Antibody mutants against a DUF2188 domain-containing protein

The target is a DUF2188 domain-containing protein: MTEIHYGVVRVAGRWRLIGQGLNLDSYDSRKAATRAALRLTSFASGLGVPVDLHVQDENGGLRRKRISLGGRA

The starting antibody Fv, numbered sequentially along its heavy (H:) and light (L:) chains, is: VH: QVQLVQSGAEVKKPGSSVKVSCKAFGGFSKNPTVSWVRQAPGQGLEWMGRIVPKDGTTNYAQKFQGRVTLIADKSTNTAYMELSSLRSEDTAVYYCAGFEMLSLTNMKLIWGQGTMVTVSS VL: DIQMTQSPSSLSASVGDRVTITCRASQGIGYDLAWYQQKPEKAPKSLIYAASNLQSGVPSRFSGSGSGTDFTLTISSLQPEDFATYYCQQVYSERNTFGGGTKVEIK

This is the structural model for those sequences.
């Protein structure tokens, strides 16, 4: 596995940050969970680790967002 | 648990090159990047560059651009740092460091033991 | 390149003291900052990632705060094993940089 995948998904009315087979903290909103995910994935990408973040929309679909080192100044 | 083991100390003459190895026990699949950092005696940490072993992508500090080459050999789980045109100011301990993703809540660098390179006439 | 300015460069403190070390970036780096501890003749050890996240196994007396340009490492009650040099590192840009270090010495 050459890139890291994180997911922001809705489970039982709460938003969860998941990745690498681990189930992490629950959040009250998608916005809060996504903010936490971006903070962690930004740091990882800064060390040169390619990261894909998958955020679930209100219809259950996943929207992919690539976080890479080349996308920053 | 991943461990990084570096090659032994070297004594070099000015103008020569040095190639330091960094072997990843546990494989590069758990260390998707390798960074190189040096520390001259009594001085602070100095970032030299980074390589992504999967595709060979590199980023070098401006100071070392043109003198440093980072290489990764996925078949042996070994990364290499080559520094050319050595001068006395290059005397330092050279560290490799790999990113370890144990979980989303434990993102740390695993450091090699360091390699002393002494440049003297 | 992004310059990271640590202060103080050194300090003397007693066991039990609250110690505060600062790191300032020459431009905004969000939360893309790590803190490291290094003892003489040893490799650095990771303490904090993403500005405020404590690495597993690091004592809770260590904490990190800040975002943007101003960051702080705090040791709430200094212990004998905490006498070391501390470094910050920005990982915002493709060319990471370290701060100059802060040496914490016994008074």
């Amino acid at each position: 596995m050459t890139e890291i995948h994180y997911g922001v998904v809705r489970v039982a009315g709460r938003w969860r940050l998941i990745g690498q087979g681990l189930n992490l903290d629950s959040y009250d909103s998608r916005k809060a969970a996504t903010r936490a995910a971006l903070r962690l994935t930004s740091f990882a990408s800064g060390l040169g680790v390619p990261v894909d973040l998958h955020v679930q929309d209100e219809n259950g679909g996943l929207r992919r967002k690539r976080i890479s080192l080349g996308g920053r100044a | 648990q991943v461990q990084l083991v570096q090659s032994g100390a070297e004594v070099k003459k000015p103008g020569s090159s040095v190639k330091v190895s960094c072997k990843a026990f546990g494989g590069f699949s758990k260390n998707p990047t390798v960074s190189w950092v040096r520390q001259a005696p009594g001085q602070g940490l100095e970032w030299m560059g980074r390589i992504v072993p999967k595709d060979g992508t590199t980023n070098y500090a401006q100071k070392f651009q043109g003198r440093v080459t980072l290489i990764a050999d996925k078949s042996t789980n070994t990364a290499y740092m080559e520094l050319s045109s050595l001068r006395s100011e290059d005397t330092a301990v050279y560290y490799c460091a790999g990113f370890e993703m144990l979980s989303l809540t434990n993102m740390k660098l695993i450091w090699g033991q360091g390699t002393m390179v002494t440049v003297s006439s | 390149d992004i310059q990271m300015t640590q202060s103080p460069s050194s300090l003397s403190a007693s066991v039990g003291d609250r110690v505060t070390i600062t790191c300032r970036a020459s431009q905004g780096i969000g939360y893309d900052l790590a803190w490291y501890q290094q003892k003489p003749e040893k490799a650095p050890k990771s303490l904090i990632y993403a500005a405020s996240n404590l690495q597993s196994g690091v004592p809770s007396r260590f904490s990190g705060s800040g975002s943007g340009t101003d960051f702080t490492l705090t040791i709430s009650s200094l212990q004998p094993e905490d006498f070391a040099t501390y470094y910050c590192q920005q990982v915002y840009s493709e060319r990471n940089t370290f701060g100059g270090g802060t040496k914490v010495e016994i008074k």

Nothing here is measured in a lab; the structures and the effect of each mutation are computed predictions.

We begin with H:Lys54→Leu, in CDR-H2, where the lysine hydrogen-bonds to target Thr2 and rests against it. The mutation is predicted to be strongly deleterious, and the starting design remains our baseline. The mutant cannot be placed reliably on the target. Leucine has neither a charge nor a side-chain donor, so this spot probably needs a polar partner.

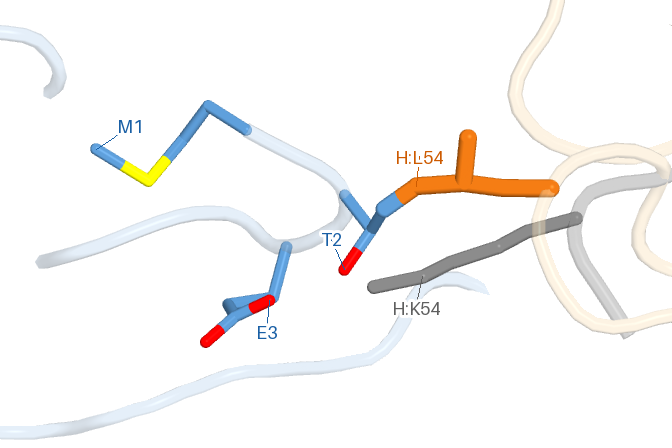
H:Lys54→Leu beside target Met1, Thr2 and Glu3, with the old side chain gray, the new one orange and the target blue. The close-ups each come from a single predicted structure, whose polar contacts are dashed; the text counts only contacts that most of the models share.

Next is H:Met101→Thr/L:Asn96→Thr. The CDR-H3 methionine lies against target Ile4 and Tyr6, while the CDR-L3 asparagine hydrogen-bonds to the backbone of target Gly46. We expect a much weaker binder and drop the pair. No dependable binding arrangement emerges. Threonine may be too short at either site, but we cannot tell which matters.

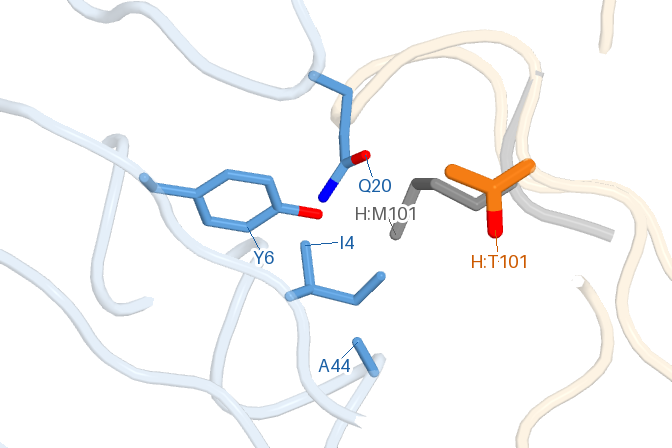
H:Met101→Thr laid onto the earlier pose, with target Ile4, Tyr6, Gln20 and Ala44.

H:Asp55→Tyr changes a CDR-H2 residue that has no consistent contact with the target. It is predicted to be beneficial and becomes the baseline. The tyrosine meets target Met1 and hydrogen-bonds to the backbone of Thr2. Its longer reach probably lets an idle position engage the target's N-terminus.

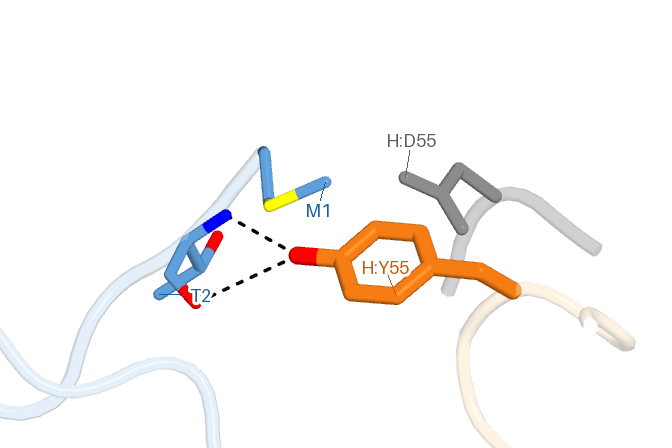
H:Asp55→Tyr with target Met1 and Thr2.

Now take L:Asp32→Ile/L:Tyr49→Asp. The CDR-L1 aspartate hydrogen-bonds to target Ser42, and the framework tyrosine covers target Leu40 and Phe43. This pair is expected to reduce affinity sharply, so we leave it behind. The mutant's position on the target is uncertain. Plausibly the chemistry is mismatched, with a hydrocarbon facing a hydroxyl and a charge facing a hydrophobic patch.

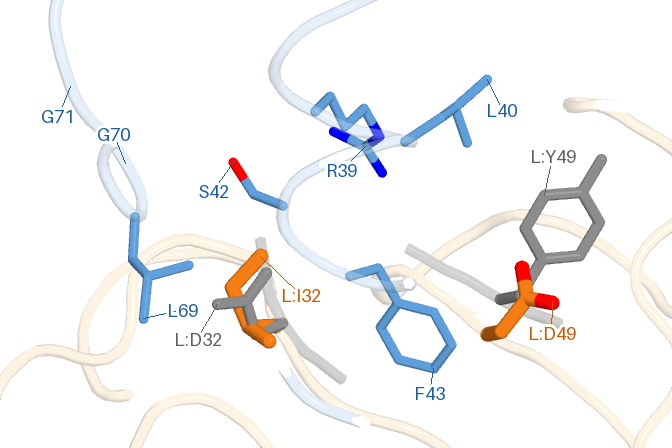
L:Asp32→Ile/L:Tyr49→Asp with target Arg39, Leu40, Ser42 and Phe43.

In H:Thr33→Tyr/L:Ala50→Gln, two small residues grow. The CDR-H1 threonine hydrogen-bonds to the backbone of target Leu47 and touches Leu47, Gly48 and Val49; the CDR-L2 alanine sits against target Phe43. The predicted effect is severely deleterious, and the baseline stands. With no trustworthy model of the complex, we can only suspect that one or both sites lack room.

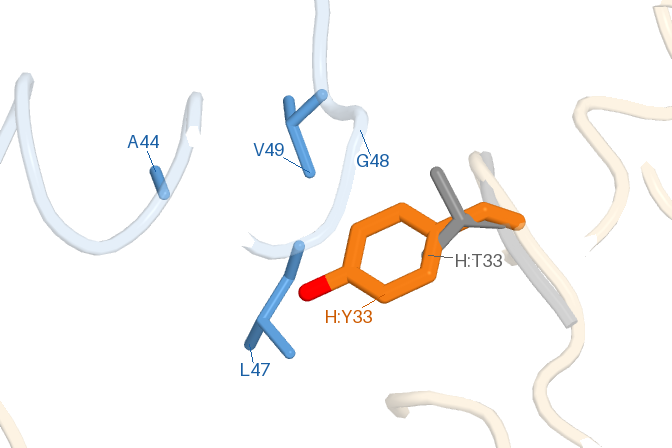
H:Thr33→Tyr laid onto the earlier pose, with target Ala44, Leu47, Gly48 and Val49.

H:Phe99→Trp enlarges a CDR-H3 ring that contacts target Ala44, Leu47 and Val49. The mutation is predicted to be neutral and is not kept. Tryptophan holds on to Leu47 and reaches Phe43 in place of the other two. H:Leu104 gains a backbone hydrogen bond to target Tyr6, while H:Met101 loses Tyr6 and L:Val91 loses target Gly46. The gains and losses seem to cancel.

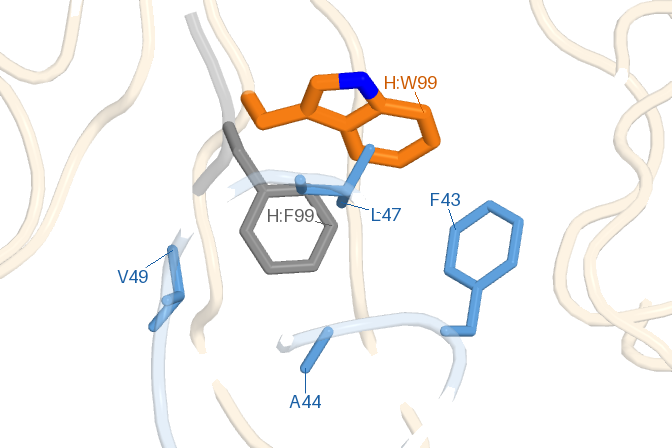
H:Phe99→Trp with target Phe43, Ala44, Leu47 and Val49.

Consider H:Tyr55→Leu/L:Val91→Ser. The tyrosine engages target Met1 and Thr2, and the CDR-L3 valine nestles against target Phe43, Gly46 and Leu47. The mutant is expected to be a weaker binder, and both original residues stay. Leucine only grazes Thr2, without the hydrogen bond, and serine no longer reaches Phe43. Either loss could account for the result.

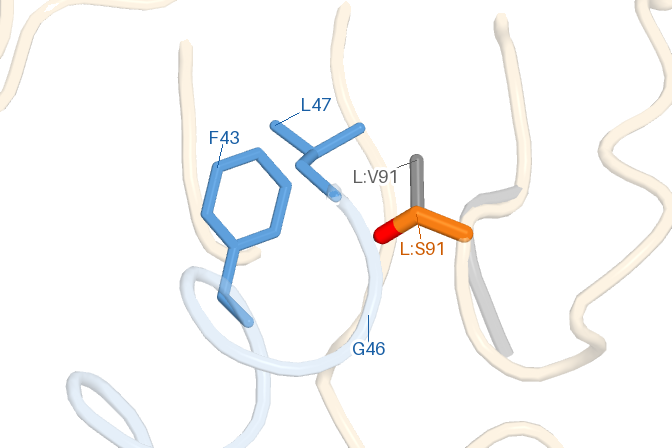
L:Val91→Ser with target Phe43, Gly46 and Leu47.

H:Leu104→Phe/L:Tyr49→His alters the CDR-H3 leucine that lies among target Tyr6, Leu17, Leu40 and Thr41, along with the tyrosine over Leu40 and Phe43. We expect reduced affinity, so the baseline is unchanged. Phenylalanine gives up Thr41 and histidine gives up Leu40, although H:Tyr55 adds a hydrogen bond to the backbone of target Met1. A poorer fit against the target helix is one possible explanation.

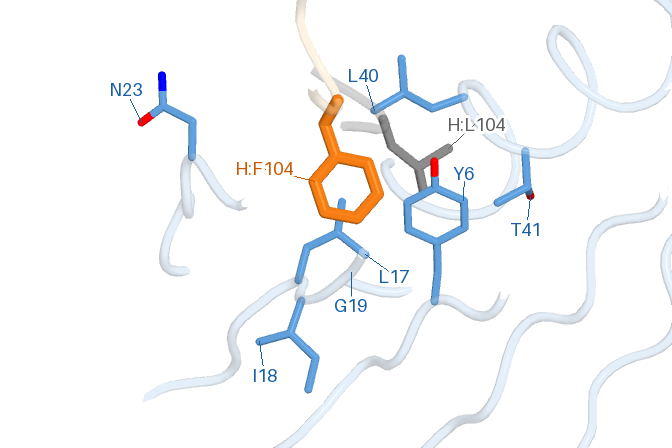
H:Leu104→Phe with target Tyr6, Leu17, Leu40 and Thr41.

H:Leu104→Tyr/L:Tyr31→Thr revisits that leucine and adds a CDR-L1 tyrosine that leans on target Arg39. The prediction is neutral, and we do not adopt the pair. Threonine still touches Arg39, but the pose shifts and H:Tyr104 meets target Leu22 instead of the leucine's partners. H:Tyr55 picks up target Leu69, H:Phe99 trades target Ala44 for Ile4, and H:Met101 leaves Tyr6. The ring may be tolerated only through this rearrangement.

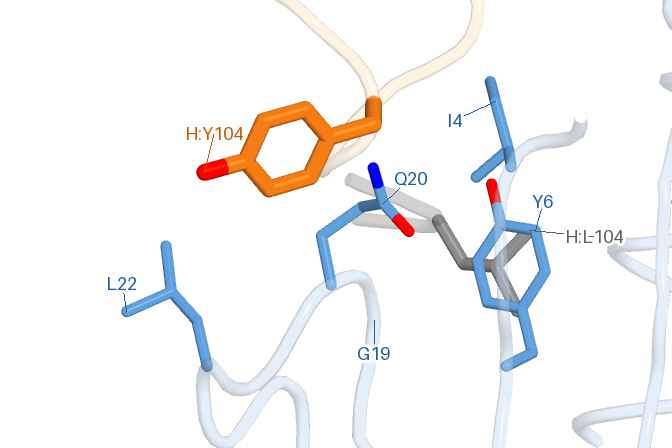
H:Leu104→Tyr, with the old binder laid onto the new pose, near target Ile4, Tyr6 and Leu22.

In H:Phe99→Tyr/L:Ala34→Leu, the phenylalanine starts out against target Ala44, Leu47 and Val49, and the CDR-L1 alanine against Phe43. Together the mutations are predicted to be deleterious and are discarded. Leucine still touches Phe43, but tyrosine retains only Leu47. H:Thr33 loses its hydrogen bond to the Leu47 backbone, and H:Met101 and L:Asp32 lose packing against target Tyr6 and Ser42, respectively. The added bulk may be nudging the surfaces apart.

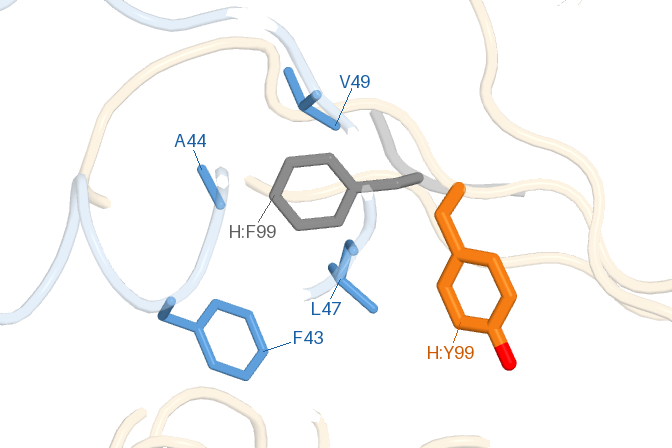
H:Phe99→Tyr with target Phe43, Ala44, Leu47 and Val49.

H:Thr105→Arg/L:Tyr31→Asp introduces two charges. The CDR-H3 threonine touches target Asp25, and the tyrosine touches target Arg39. Affinity is expected to stay about the same, as does our baseline. Aspartate forms a salt bridge with Arg39, while arginine hydrogen-bonds to the backbone of target Leu24. H:Leu104 swaps target Tyr6 for Leu24, H:Leu109 reaches Leu47, and H:Phe99 loses Ala44. Exposed polar pairs compete with water, which may limit their value here.

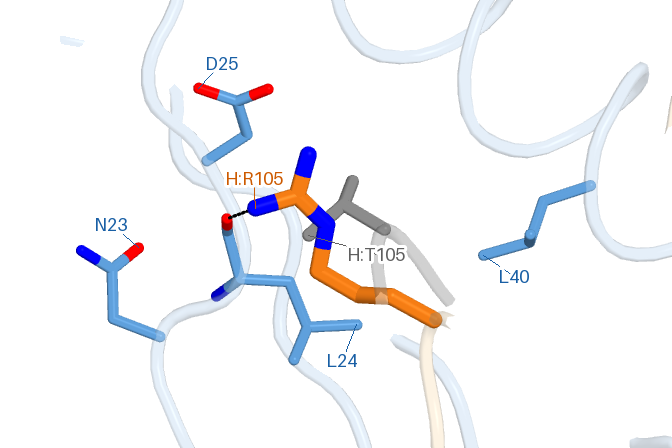
H:Thr105→Arg with target Asn23, Leu24, Asp25 and Leu40.

L:Ala50→Gly/L:Val91→Thr changes two residues that touch target Phe43, the valine also meeting Gly46 and Leu47. A far weaker binder is predicted, and neither mutation is kept. Glycine hardly reaches Phe43, threonine preserves the valine's partners, and H:Ser103 gains target Gly21. The contacts change little for so large an effect. Perhaps Phe43 needs close nonpolar cover, which both deleting a methyl and swapping one for a hydroxyl would erode.

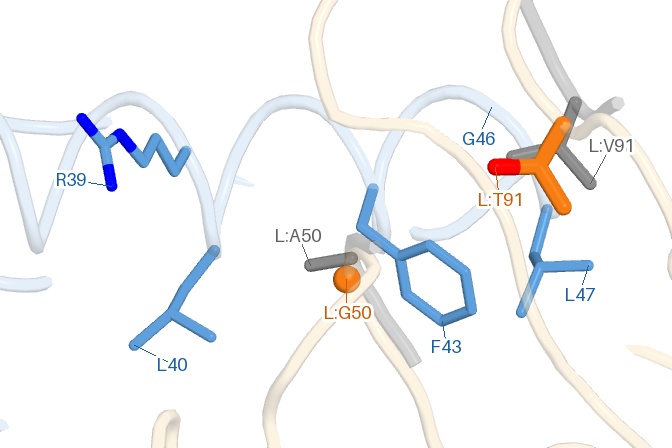
L:Ala50→Gly/L:Val91→Thr with target Phe43, Gly46 and Leu47.

We turn to H:Thr105→Ser/L:Asp32→Asn. The threonine rests on target Asp25, and the aspartate hydrogen-bonds to target Ser42. The pair is expected to enhance affinity and becomes the new baseline. Asparagine keeps that bond and adds one to the Ser42 backbone. Serine just brushes target Leu22 and Asn23, while H:Ser103 comes against target Gly21. An amide can donate hydrogen bonds where a carboxylate cannot, which may help, though the two mutations share the credit.

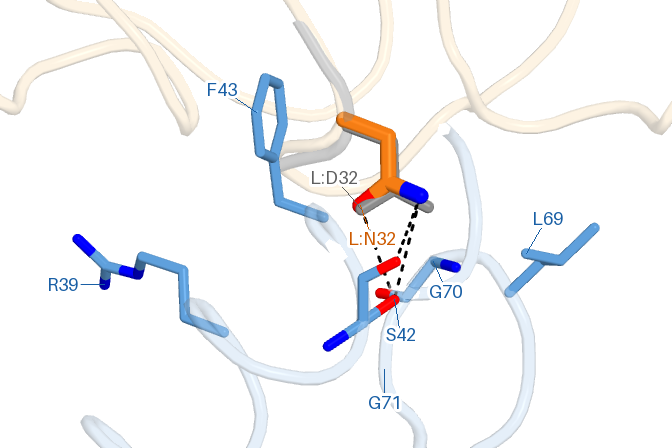
L:Asp32→Asn with target Arg39, Ser42 and Phe43.

L:Asn32→Trp/L:Val91→Leu replaces that newly bonded asparagine and the valine beside target Phe43, Gly46 and Leu47. This is predicted to be highly deleterious, and we keep the baseline. The antibody finds no convincing placement. Tryptophan is unlikely to reproduce the bonds to Ser42, and either larger side chain could crowd the helix.

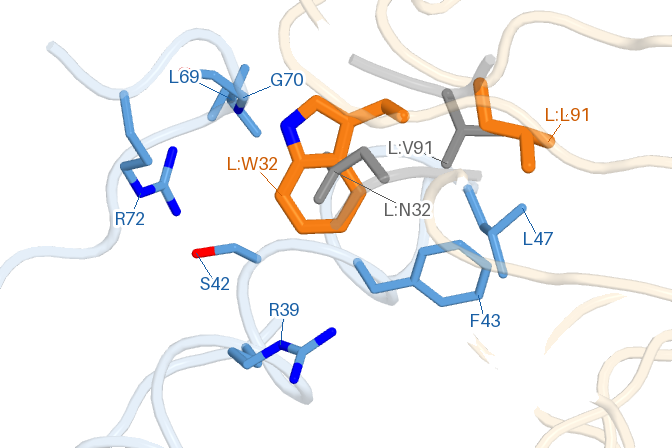
L:Asn32→Trp/L:Val91→Leu with target Ser42, Phe43 and Leu47.

In L:Asn53→Ser/L:Asn96→His, both old residues make only glancing contact in this baseline, the CDR-L2 asparagine with target Leu40 and the CDR-L3 one with Gly46 and Leu47. We expect a stronger binder and carry both mutations forward. Histidine hydrogen-bonds to the Gly46 backbone and lies against Leu47. Serine hydrogen-bonds to target Arg39, as now do L:Ser52 and the backbone of L:Ala50.

These gains apparently outweigh the loss of one L:Asn32 bond to Ser42 and of the contacts from H:Met101 to Tyr6 and L:Val91 to Gly46. Histidine offers a donor with more reach than the earlier threonine, and serine may let its loop approach Arg39, but neither is tested alone.

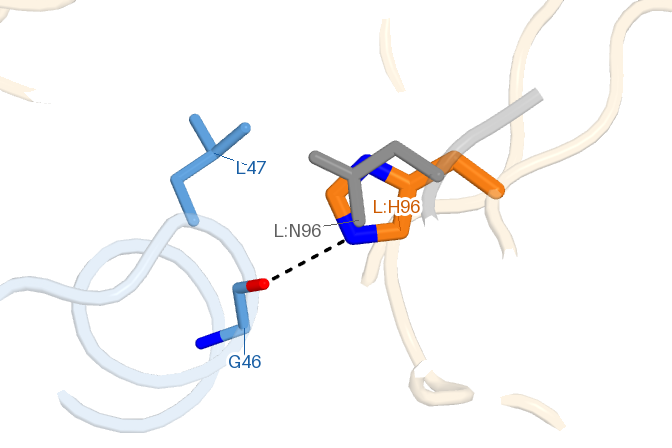
L:Asn96→His with target Gly46 and Leu47.

L:Glu94→Leu removes a CDR-L3 charge that lies against target Arg72. The effect is predicted to be neutral, so the glutamate stays. Leucine touches target Gly71 instead, and H:Leu104 loses a backbone hydrogen bond to target Tyr6. The target's C-terminal tail seems undemanding at this position.

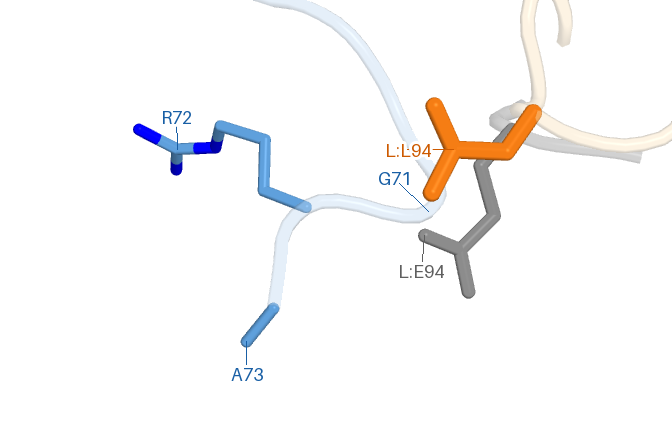
L:Glu94→Leu with target Gly71, Arg72 and Ala73.

L:Tyr49→Ser/L:Ser52→Thr changes the tyrosine, which now touches only target Phe43, and the CDR-L2 serine bonded to target Arg39. We expect little change in affinity and retain the baseline. Serine still contacts Phe43, and threonine's hydroxyl can maintain the bond to Arg39. The ring at L:49 therefore appears dispensable, at least in this background.

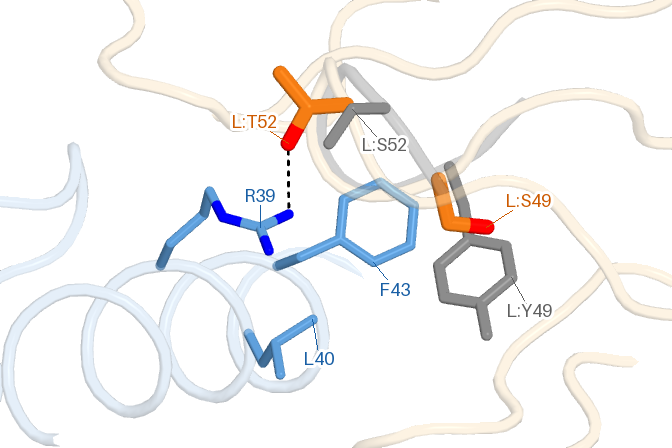
L:Tyr49→Ser/L:Ser52→Thr with target Arg39, Leu40 and Phe43.

The best design overall carries H:Asp55→Tyr/H:Thr105→Ser/L:Asp32→Asn/L:Asn53→Ser/L:Asn96→His. It is predicted to be a much stronger binder than the start, although its modelled interface is only moderately certain.

Its sequence is: VH: QVQLVQSGAEVKKPGSSVKVSCKAFGGFSKNPTVSWVRQAPGQGLEWMGRIVPKYGTTNYAQKFQGRVTLIADKSTNTAYMELSSLRSEDTAVYYCAGFEMLSLSNMKLIWGQGTMVTVSS VL: DIQMTQSPSSLSASVGDRVTITCRASQGIGYNLAWYQQKPEKAPKSLIYAASSLQSGVPSRFSGSGSGTDFTLTISSLQPEDFATYYCQQVYSERHTFGGGTKVEIK

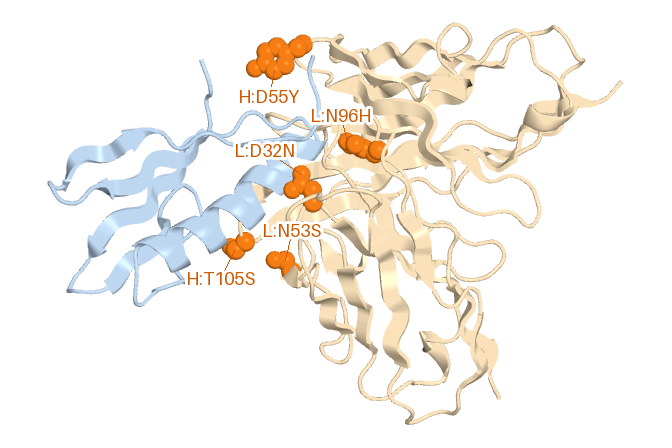
The final complex, with the target pale blue, the binder pale orange and the side chains that differ from the start as orange spheres.

So what does this target want? The predictions favor a close, nonpolar fit around its helical stretch from Arg39 to Leu47. Compact L:Ala34, L:Ala50 and L:Val91 surround target Phe43. Larger hydrophobic residues, H:Phe99, H:Met101, H:Leu104 and H:Met107, together cover target Leu40, Ala44, Leu47, Val49 and Tyr6.

Around that core, they favor uncharged hydrogen-bonding groups: hydroxyls at L:52 and L:53 for target Arg39, asparagine at L:32 for the Ser42 and Phe43 backbone, histidine at L:96 for the Gly46 backbone, and threonine at H:33 for the Leu47 backbone. At the target's N-terminus they favor H:Lys54, which ends up in a salt bridge with Glu3. Tyrosine at H:55 helps when introduced, though it is not among the final model's contacts. L:31, L:49 and L:94 look more permissive.

The predictions argue against leucine at H:54, bulky hydrophobic residues at L:32, extra bulk at H:33, and changing the size or polarity of the small residues around Phe43. Apart from H:54, those warnings come from paired mutations, so the role of each single residue remains an inference.